# Fitting a helical minibinder to an oily patch on a DUF2867 protein

An oily protein surface gives a binder plenty to bury but few directional bonds to fix its position. This site on a DUF2867 domain-containing protein from Alphaproteobacteria posed that problem: its helices displayed leucines, a phenylalanine and a tryptophan, mixed with serines and arginines. All structures and binding effects described here were predicted by computer, not measured at the bench.

Target sequence: MRPMLVEVAPDVRHLLHDADFADAFAFVVDDPTLDAITAAERAIANPPSWVSSLMALRDLIVTPLGLRTRFDPALTQTVRVGAFPVLSKSPERVVLGFDDKHLDFRVAIDVAAVDEQRRRATVTTLVRTHNWLGRTYLTLIMPFHQRVVPGMMMQIERKVA

Starting binder, 63 residues: MSKREQAIALLRWLAARAKNEKIKATIYDLIRILEEDDSLSEDEIEHILEVAKDVVKIYKALN

Backbone model:
Amino acid sequence: MRPMLVEVAPDVRHLLHDADFADAFAFVVDDPTLDAITAAERAIANPPSWVSSLMALRDLIVTPLGLRTRFDPALTQTVRVGAFPVLSKSPERVVLGFDDKHLDFRVAIDVAAVDEQRRRATVTTLVRTHNWLGRTYLTLIMPFHQRVVPGMMMQIERKVA
Amino acid sequence: MSKREQAIALLRWLAARAKNEKIKATIYDLIRILEEDDSLSEDEIEHILEVAKDVVKIYKALN
């Protein structure tokens, strides 16, 4: 019922070759119509306030590195799920990400049927760093990432109250 | 101490040491959420607590 750390699937690893970091969270949702597009929209659209505050704190802590302006969605000009560029989109998999001179990243959201009533949502994160700034950024955001991703995934299972 | 109280204590420790006013304000927002949002689950509180512990570790390593 709650997101749990799982092994990164081999086919998903190919989304970013030679990644320095990879993890995945998965859980089963009682929603027979859930697809990856809907899951991505739910996870990103309305994060809980504690998640939003943690993301704001993360962004403020990394600001002195100068990396925040290079990851600003306004600078990339690509649009879609939240602040991140959509690289590909299907009912089974949504891939978000971008490349820059400090790091490349991918987030894959996979939804697969478990049975007629339940779907498994898996969020995989892959990062490849290019230099010391990229490595420092990854180190600083890791504590936030490990908590923010499960927090955002809980929105996938939200029922309309 | 409850996890909620532990998280608040660590966040207050961080806020007292934060020199950046925006960082301090964001830490106080998290404290307010812990104090006022009765709908937080124990799992959500634990996530906040674990981040607070890790940020304290980072602060101590830099100072």

The binder's second helix lay along the target from Ser49 to Leu60, while its third ran past target Arg2, Trp50, Arg147 and Phe144. Each mutant was made from, and compared with, the best design so far, called the parent.

## Helix 1 and target Leu54

Phenylalanine in place of binder Leu11 was predicted to bind much more tightly. The leucine, on helix 1, had no steady contact with the target, and the new ring only grazed target Leu54. So light a contact does not explain the gain, though the ring may have improved the packing behind the binding helices. This mutant became the parent.

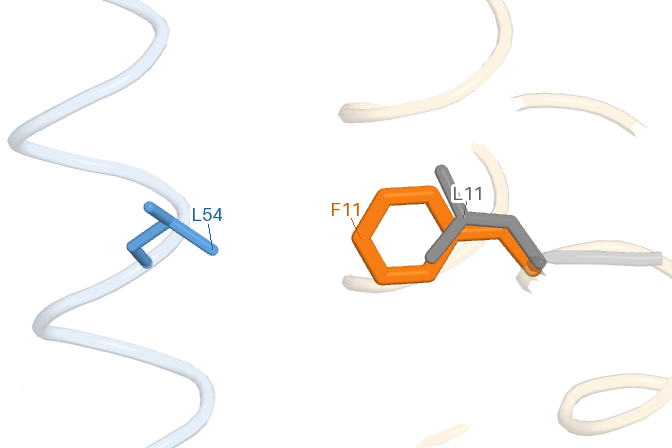
Phenylalanine in place of binder Leu11 near target Leu54, with the old side chain gray, the new one orange and the target's residues blue. Throughout, dashed lines are the polar contacts of just the one model drawn; the text goes by what most predictions agree on, which may be fewer bonds.

## Around target Phe144 and Leu60

Glutamate in place of Val55, on binder helix 3, was expected to hurt. It still lay against target Phe144, and binder Ile27 picked up target Leu57, but a carboxylate probably paid a price for shedding water in such nonpolar surroundings.

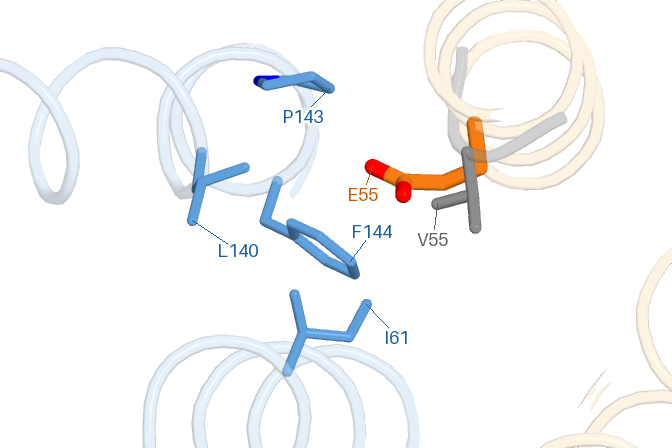
Glutamate in place of binder Val55, with target Ile61, Leu140, Pro143 and Phe144.

On binder helix 2, tyrosine in place of Lys22 was computed to be strongly unfavorable. Both side chains rested on target Leu60. Binder Asp43 lost its packing against target Arg2, but the local contacts offered no clear cause.

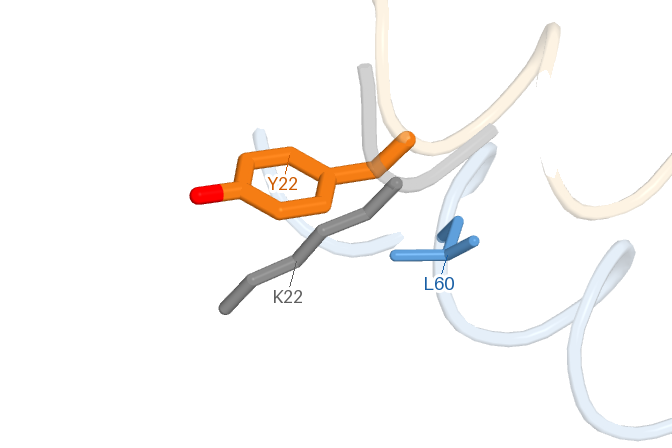
Tyrosine in place of binder Lys22, beside target Leu60.

Isoleucine in place of the same lysine was predicted to bind far more weakly. It kept the contact with target Leu60, while binder Thr26 also reached Leu60 and binder Ile27 met target Leu57. Extra nonpolar contact was evidently no guarantee of a better design.

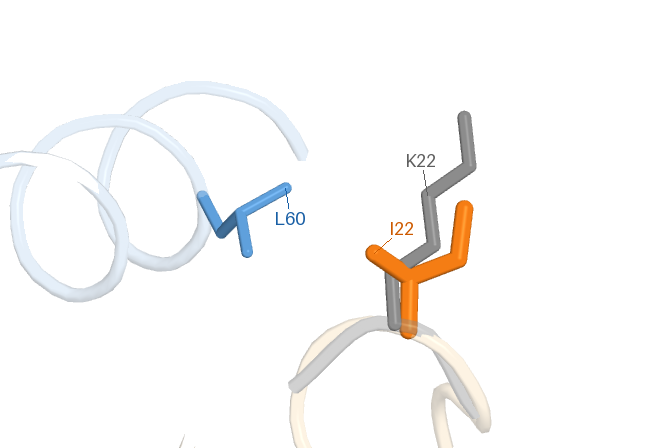
Isoleucine in place of binder Lys22, beside target Leu60.

A binder with alanine in place of Asp29 and methionine in place of Val55 was less likely to bind, by the model. The alanine gave up a faint contact with target Ser53. The methionine kept target Phe144 and reached target Leu57, as did binder Ile27. Either mutation could have been responsible, and neither was kept.

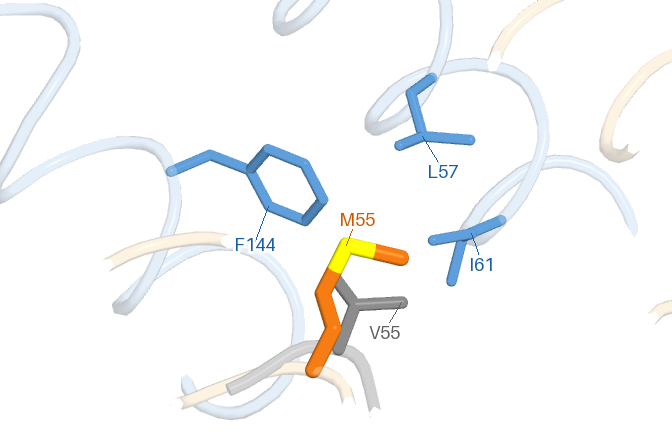
Methionine in place of binder Val55, with target Leu57, Ile61 and Phe144.

Glycine in place of binder Lys22 was computed to be unfavorable. Contact with target Leu60 nearly vanished, and glycine tends to loosen helices. Yet it cost less than tyrosine or isoleucine, suggesting that hydrophobic bulk suited this spot even less than an absent side chain did.

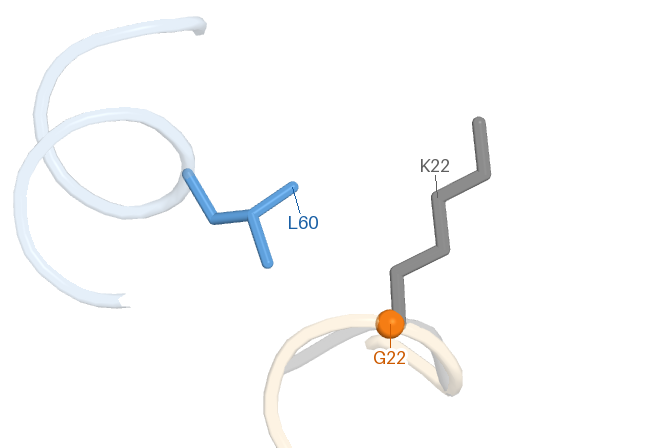
Glycine in place of binder Lys22, near target Leu60.

## Helix 3 and the loop before it

Together, aspartate in place of binder Leu40 and isoleucine in place of Glu44 were expected to hurt badly, and the model could no longer place the binder reliably. In the parent, both the loop leucine and the helix 3 glutamate pressed against target Trp50, and the glutamate also hydrogen-bonded to it. Disturbing that arrangement was a plausible cause.

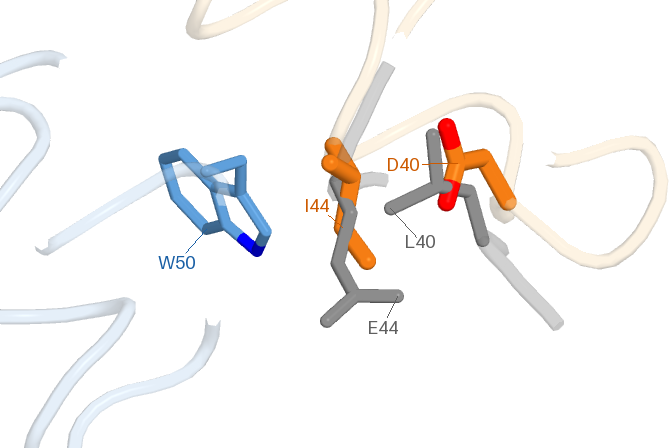
Aspartate in place of binder Leu40 and isoleucine in place of Glu44, with target Trp50.

With tyrosines in place of both Glu44 and Asp54, the binder was predicted to bind much more weakly. Tyr44 lay against target Trp50 and Met154 but lacked the hydrogen bond. Tyr54 kept target Pro143, added Phe144 and hydrogen-bonded to the backbone of Leu140. Meanwhile, binder Val55 traded target Phe144 for Ile61, and binder Asp43 stopped packing against target Arg2. The rings may have gained their contacts at their neighbors' expense.

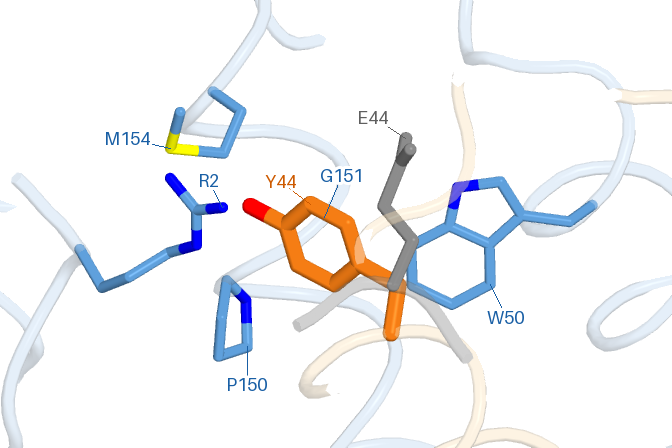
Tyrosine in place of binder Glu44, with target Arg2, Trp50, Pro150, Gly151 and Met154.

Tyrosine in place of Asp43 and methionine in place of Ile58, at opposite ends of binder helix 3, were together expected to help. Tyr43 gave up a salt bridge to target Arg2 but still lay against it, reached Pro3 and Met154, and hydrogen-bonded to the Pro3 backbone. Where Ile58 had only brushed target Leu140 and Pro143, the longer methionine settled against Ile61 and Leu140. Binder Ile27 also gained target Leu57. Fuller coverage at either end could explain the result, and both mutations passed into the parent.

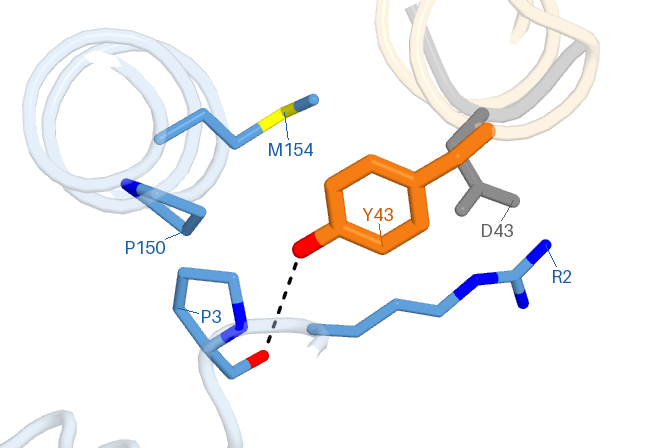
Tyrosine in place of binder Asp43, with target Arg2, Pro3, Pro150 and Met154.

## Along the target helix from Trp50 to Leu60

Tryptophan in place of binder Ile48 made binding far less likely, by the model, and no dependable complex emerged. The isoleucine had sat against target Trp50, where there was probably no room for another indole.

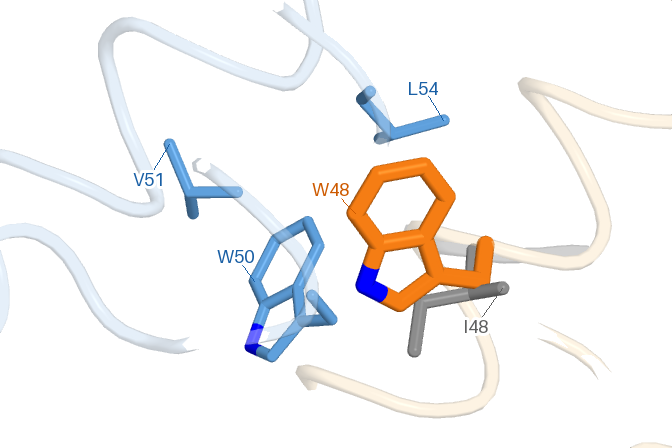
Tryptophan in place of binder Ile48, laid onto the parent's pose, with target Trp50, Val51 and Leu54.

Glutamine in place of binder Leu30, paired with glutamate in place of Ile48, was computed to be highly unfavorable, leaving the binder's position uncertain. Leu30 had covered target Ser53 and Leu54, and Ile48 target Trp50. Polar groups presumably suited this greasy center poorly, although their separate effects remained unknown.

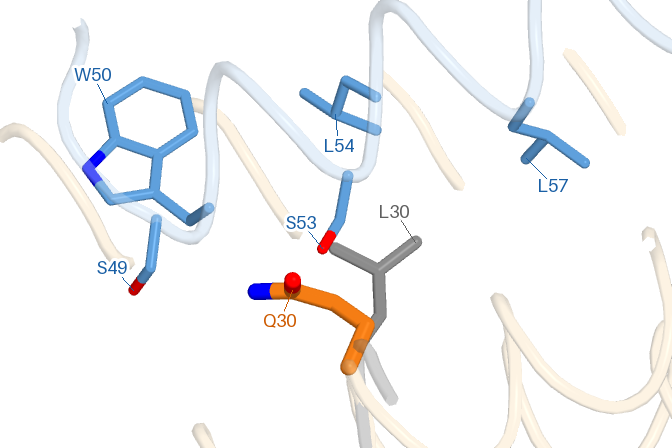
Glutamine in place of binder Leu30, laid onto the parent's pose, with target Ser49, Trp50, Ser53, Leu54 and Leu57.

Leucine in place of binder Thr26 left predicted binding about the same. It kept target Ala56 and Leu57 and added Leu60. Binder Leu30 gained target Trp50 while binder Ile27 lost target Leu57, so the changes may have cancelled. The parent retained threonine.

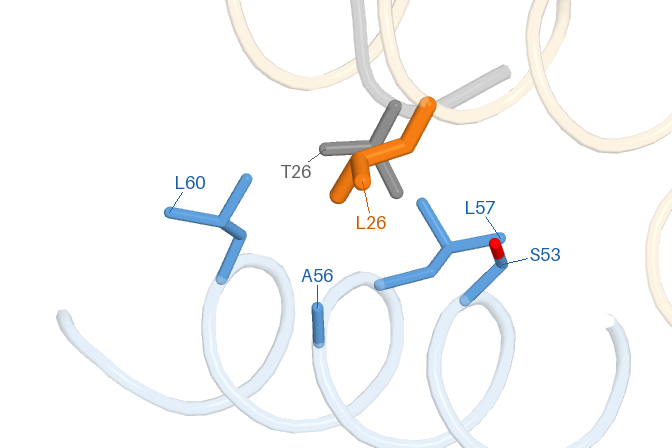
Leucine in place of binder Thr26, with target Ser53, Ala56, Leu57 and Leu60.

## Around target Trp50 and Arg147

Tryptophan in place of His47, on binder helix 3, was predicted to bind more tightly. The histidine had touched target Trp50, Arg147 and Pro150, with a hydrogen bond to Arg147. The indole lost that bond but kept those neighbors and extended to Gly151 and Met154. Binder Asp54 gained a salt bridge to target Arg147, while binder Tyr43 lost its hydrogen bond to target Pro3 and its contact with Met154. The broader ring's coverage apparently outweighed the losses, and this mutant became the parent.

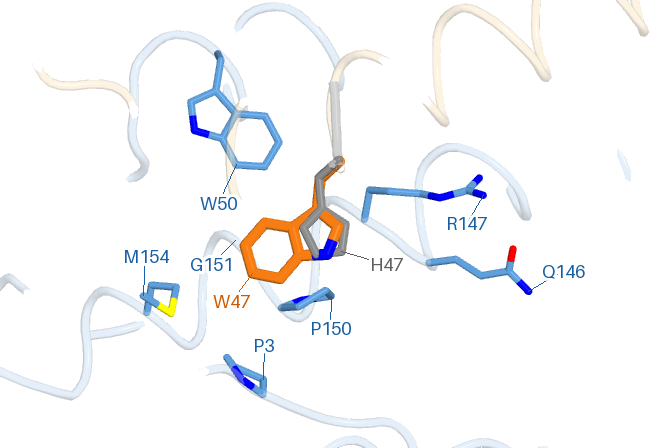
Tryptophan in place of binder His47, with target residues including Trp50, Arg147, Pro150, Gly151 and Met154.

Leucine in place of binder Glu44 was expected to hurt severely, and the model found no convincing placement. Leucine cannot reproduce the glutamate's hydrogen bond to target Trp50. This single mutation, consistent with the isoleucine and tyrosine double mutants, suggested that the carboxylate mattered.

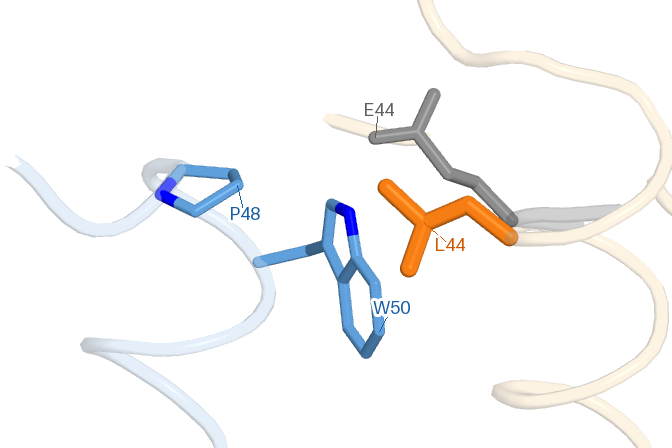
Leucine in place of binder Glu44, laid onto the parent's pose, with target Pro48 and Trp50.

A binder carrying arginine in place of Lys22 and phenylalanine in place of Leu40 was much less likely to bind, by the model. The old residues had met target Leu60 and Trp50, respectively. Both mutations preserved chemical class, so shape may have mattered, but without a trustworthy complex the cause stayed open.

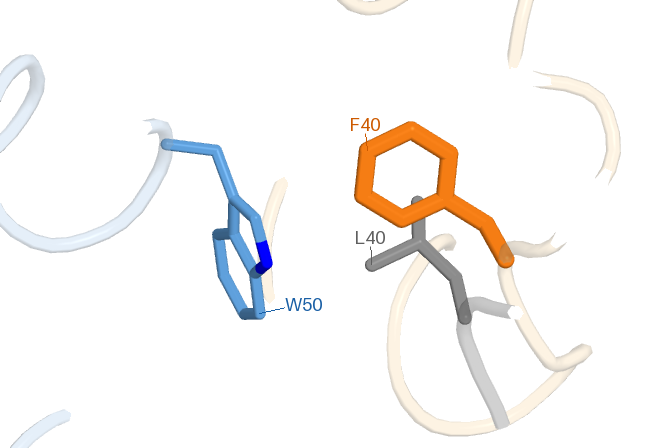
Phenylalanine in place of binder Leu40, with target Trp50.

## Facing target Leu54 and Leu57

Tryptophan in place of binder Val51 was computed to be very unfavorable and gave no reliable binding geometry. The valine had nestled among target Leu54, Phe144 and Arg147, a space probably too tight for an indole.

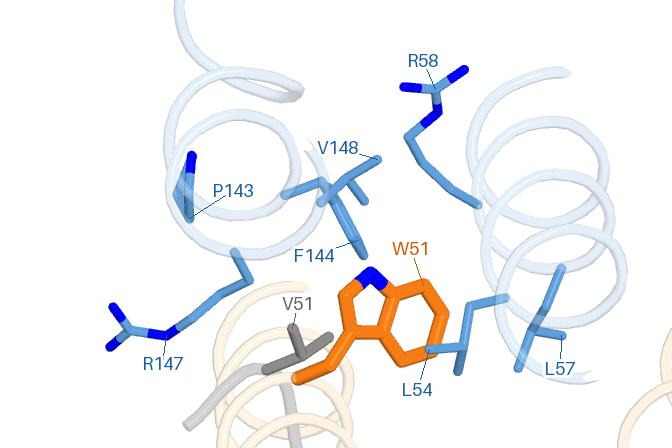
Tryptophan in place of binder Val51, with target residues including Leu54, Leu57, Phe144 and Arg147.

Phenylalanine in place of Ile27, on binder helix 2, was computed to be roughly neutral. Either residue lay against target Leu57. Binder Leu30 gained target Trp50 as binder Leu40 lost it, and binder Met58 regained target Ile61. The mutation was not carried forward.

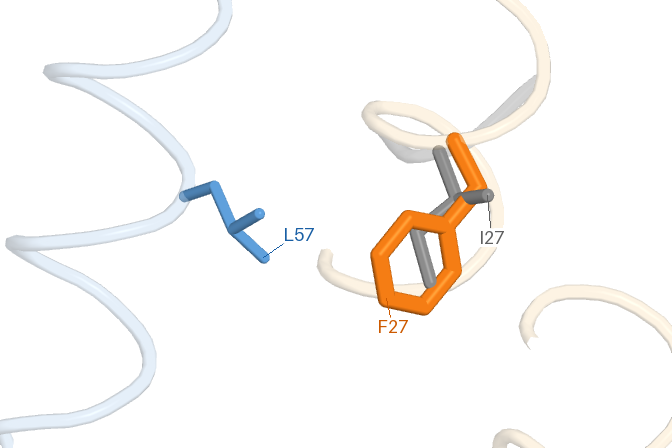
Phenylalanine in place of binder Ile27, beside target Leu57.

## The whole interface

The best design carried phenylalanine in place of Leu11, tyrosine in place of Asp43, tryptophan in place of His47 and methionine in place of Ile58. It was predicted to bind far more tightly than the start, with a confidently modelled interface.

Final binder: MSKREQAIALFRWLAARAKNEKIKATIYDLIRILEEDDSLSEYEIEWILEVAKDVVKMYKALN

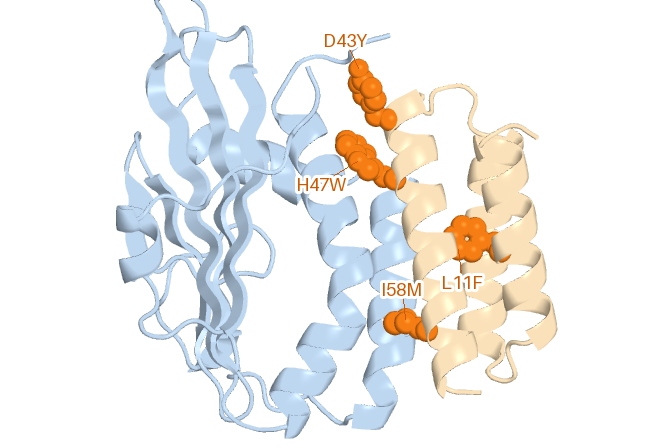
The final complex, with the target pale blue, the binder pale orange and side chains that differ from the start as orange spheres.

The predictions favored surrounding target Trp50 with aliphatic residues (binder Ile33, Leu40 and Ile48), a hydrogen-bonding glutamate at 44 and a broad aromatic ring at 47. Binder Leu30 and the compact Val51 and Val55 covered target Leu54 and Phe144, while binder Glu46 and Asp54 formed salt bridges with target Arg2 and Arg147. Phenylalanine at binder position 11 brought the largest predicted gain, and Tyr43 and Met58 were favored as a pair.

Binder positions 26 and 27 tolerated larger nonpolar residues without benefit, and lysine remained the best residue tried at 22. The predictions argued against tryptophan at 48 or 51, charged or polar groups in the oily center, and trading the glutamate at 44 for a hydrophobic side chain.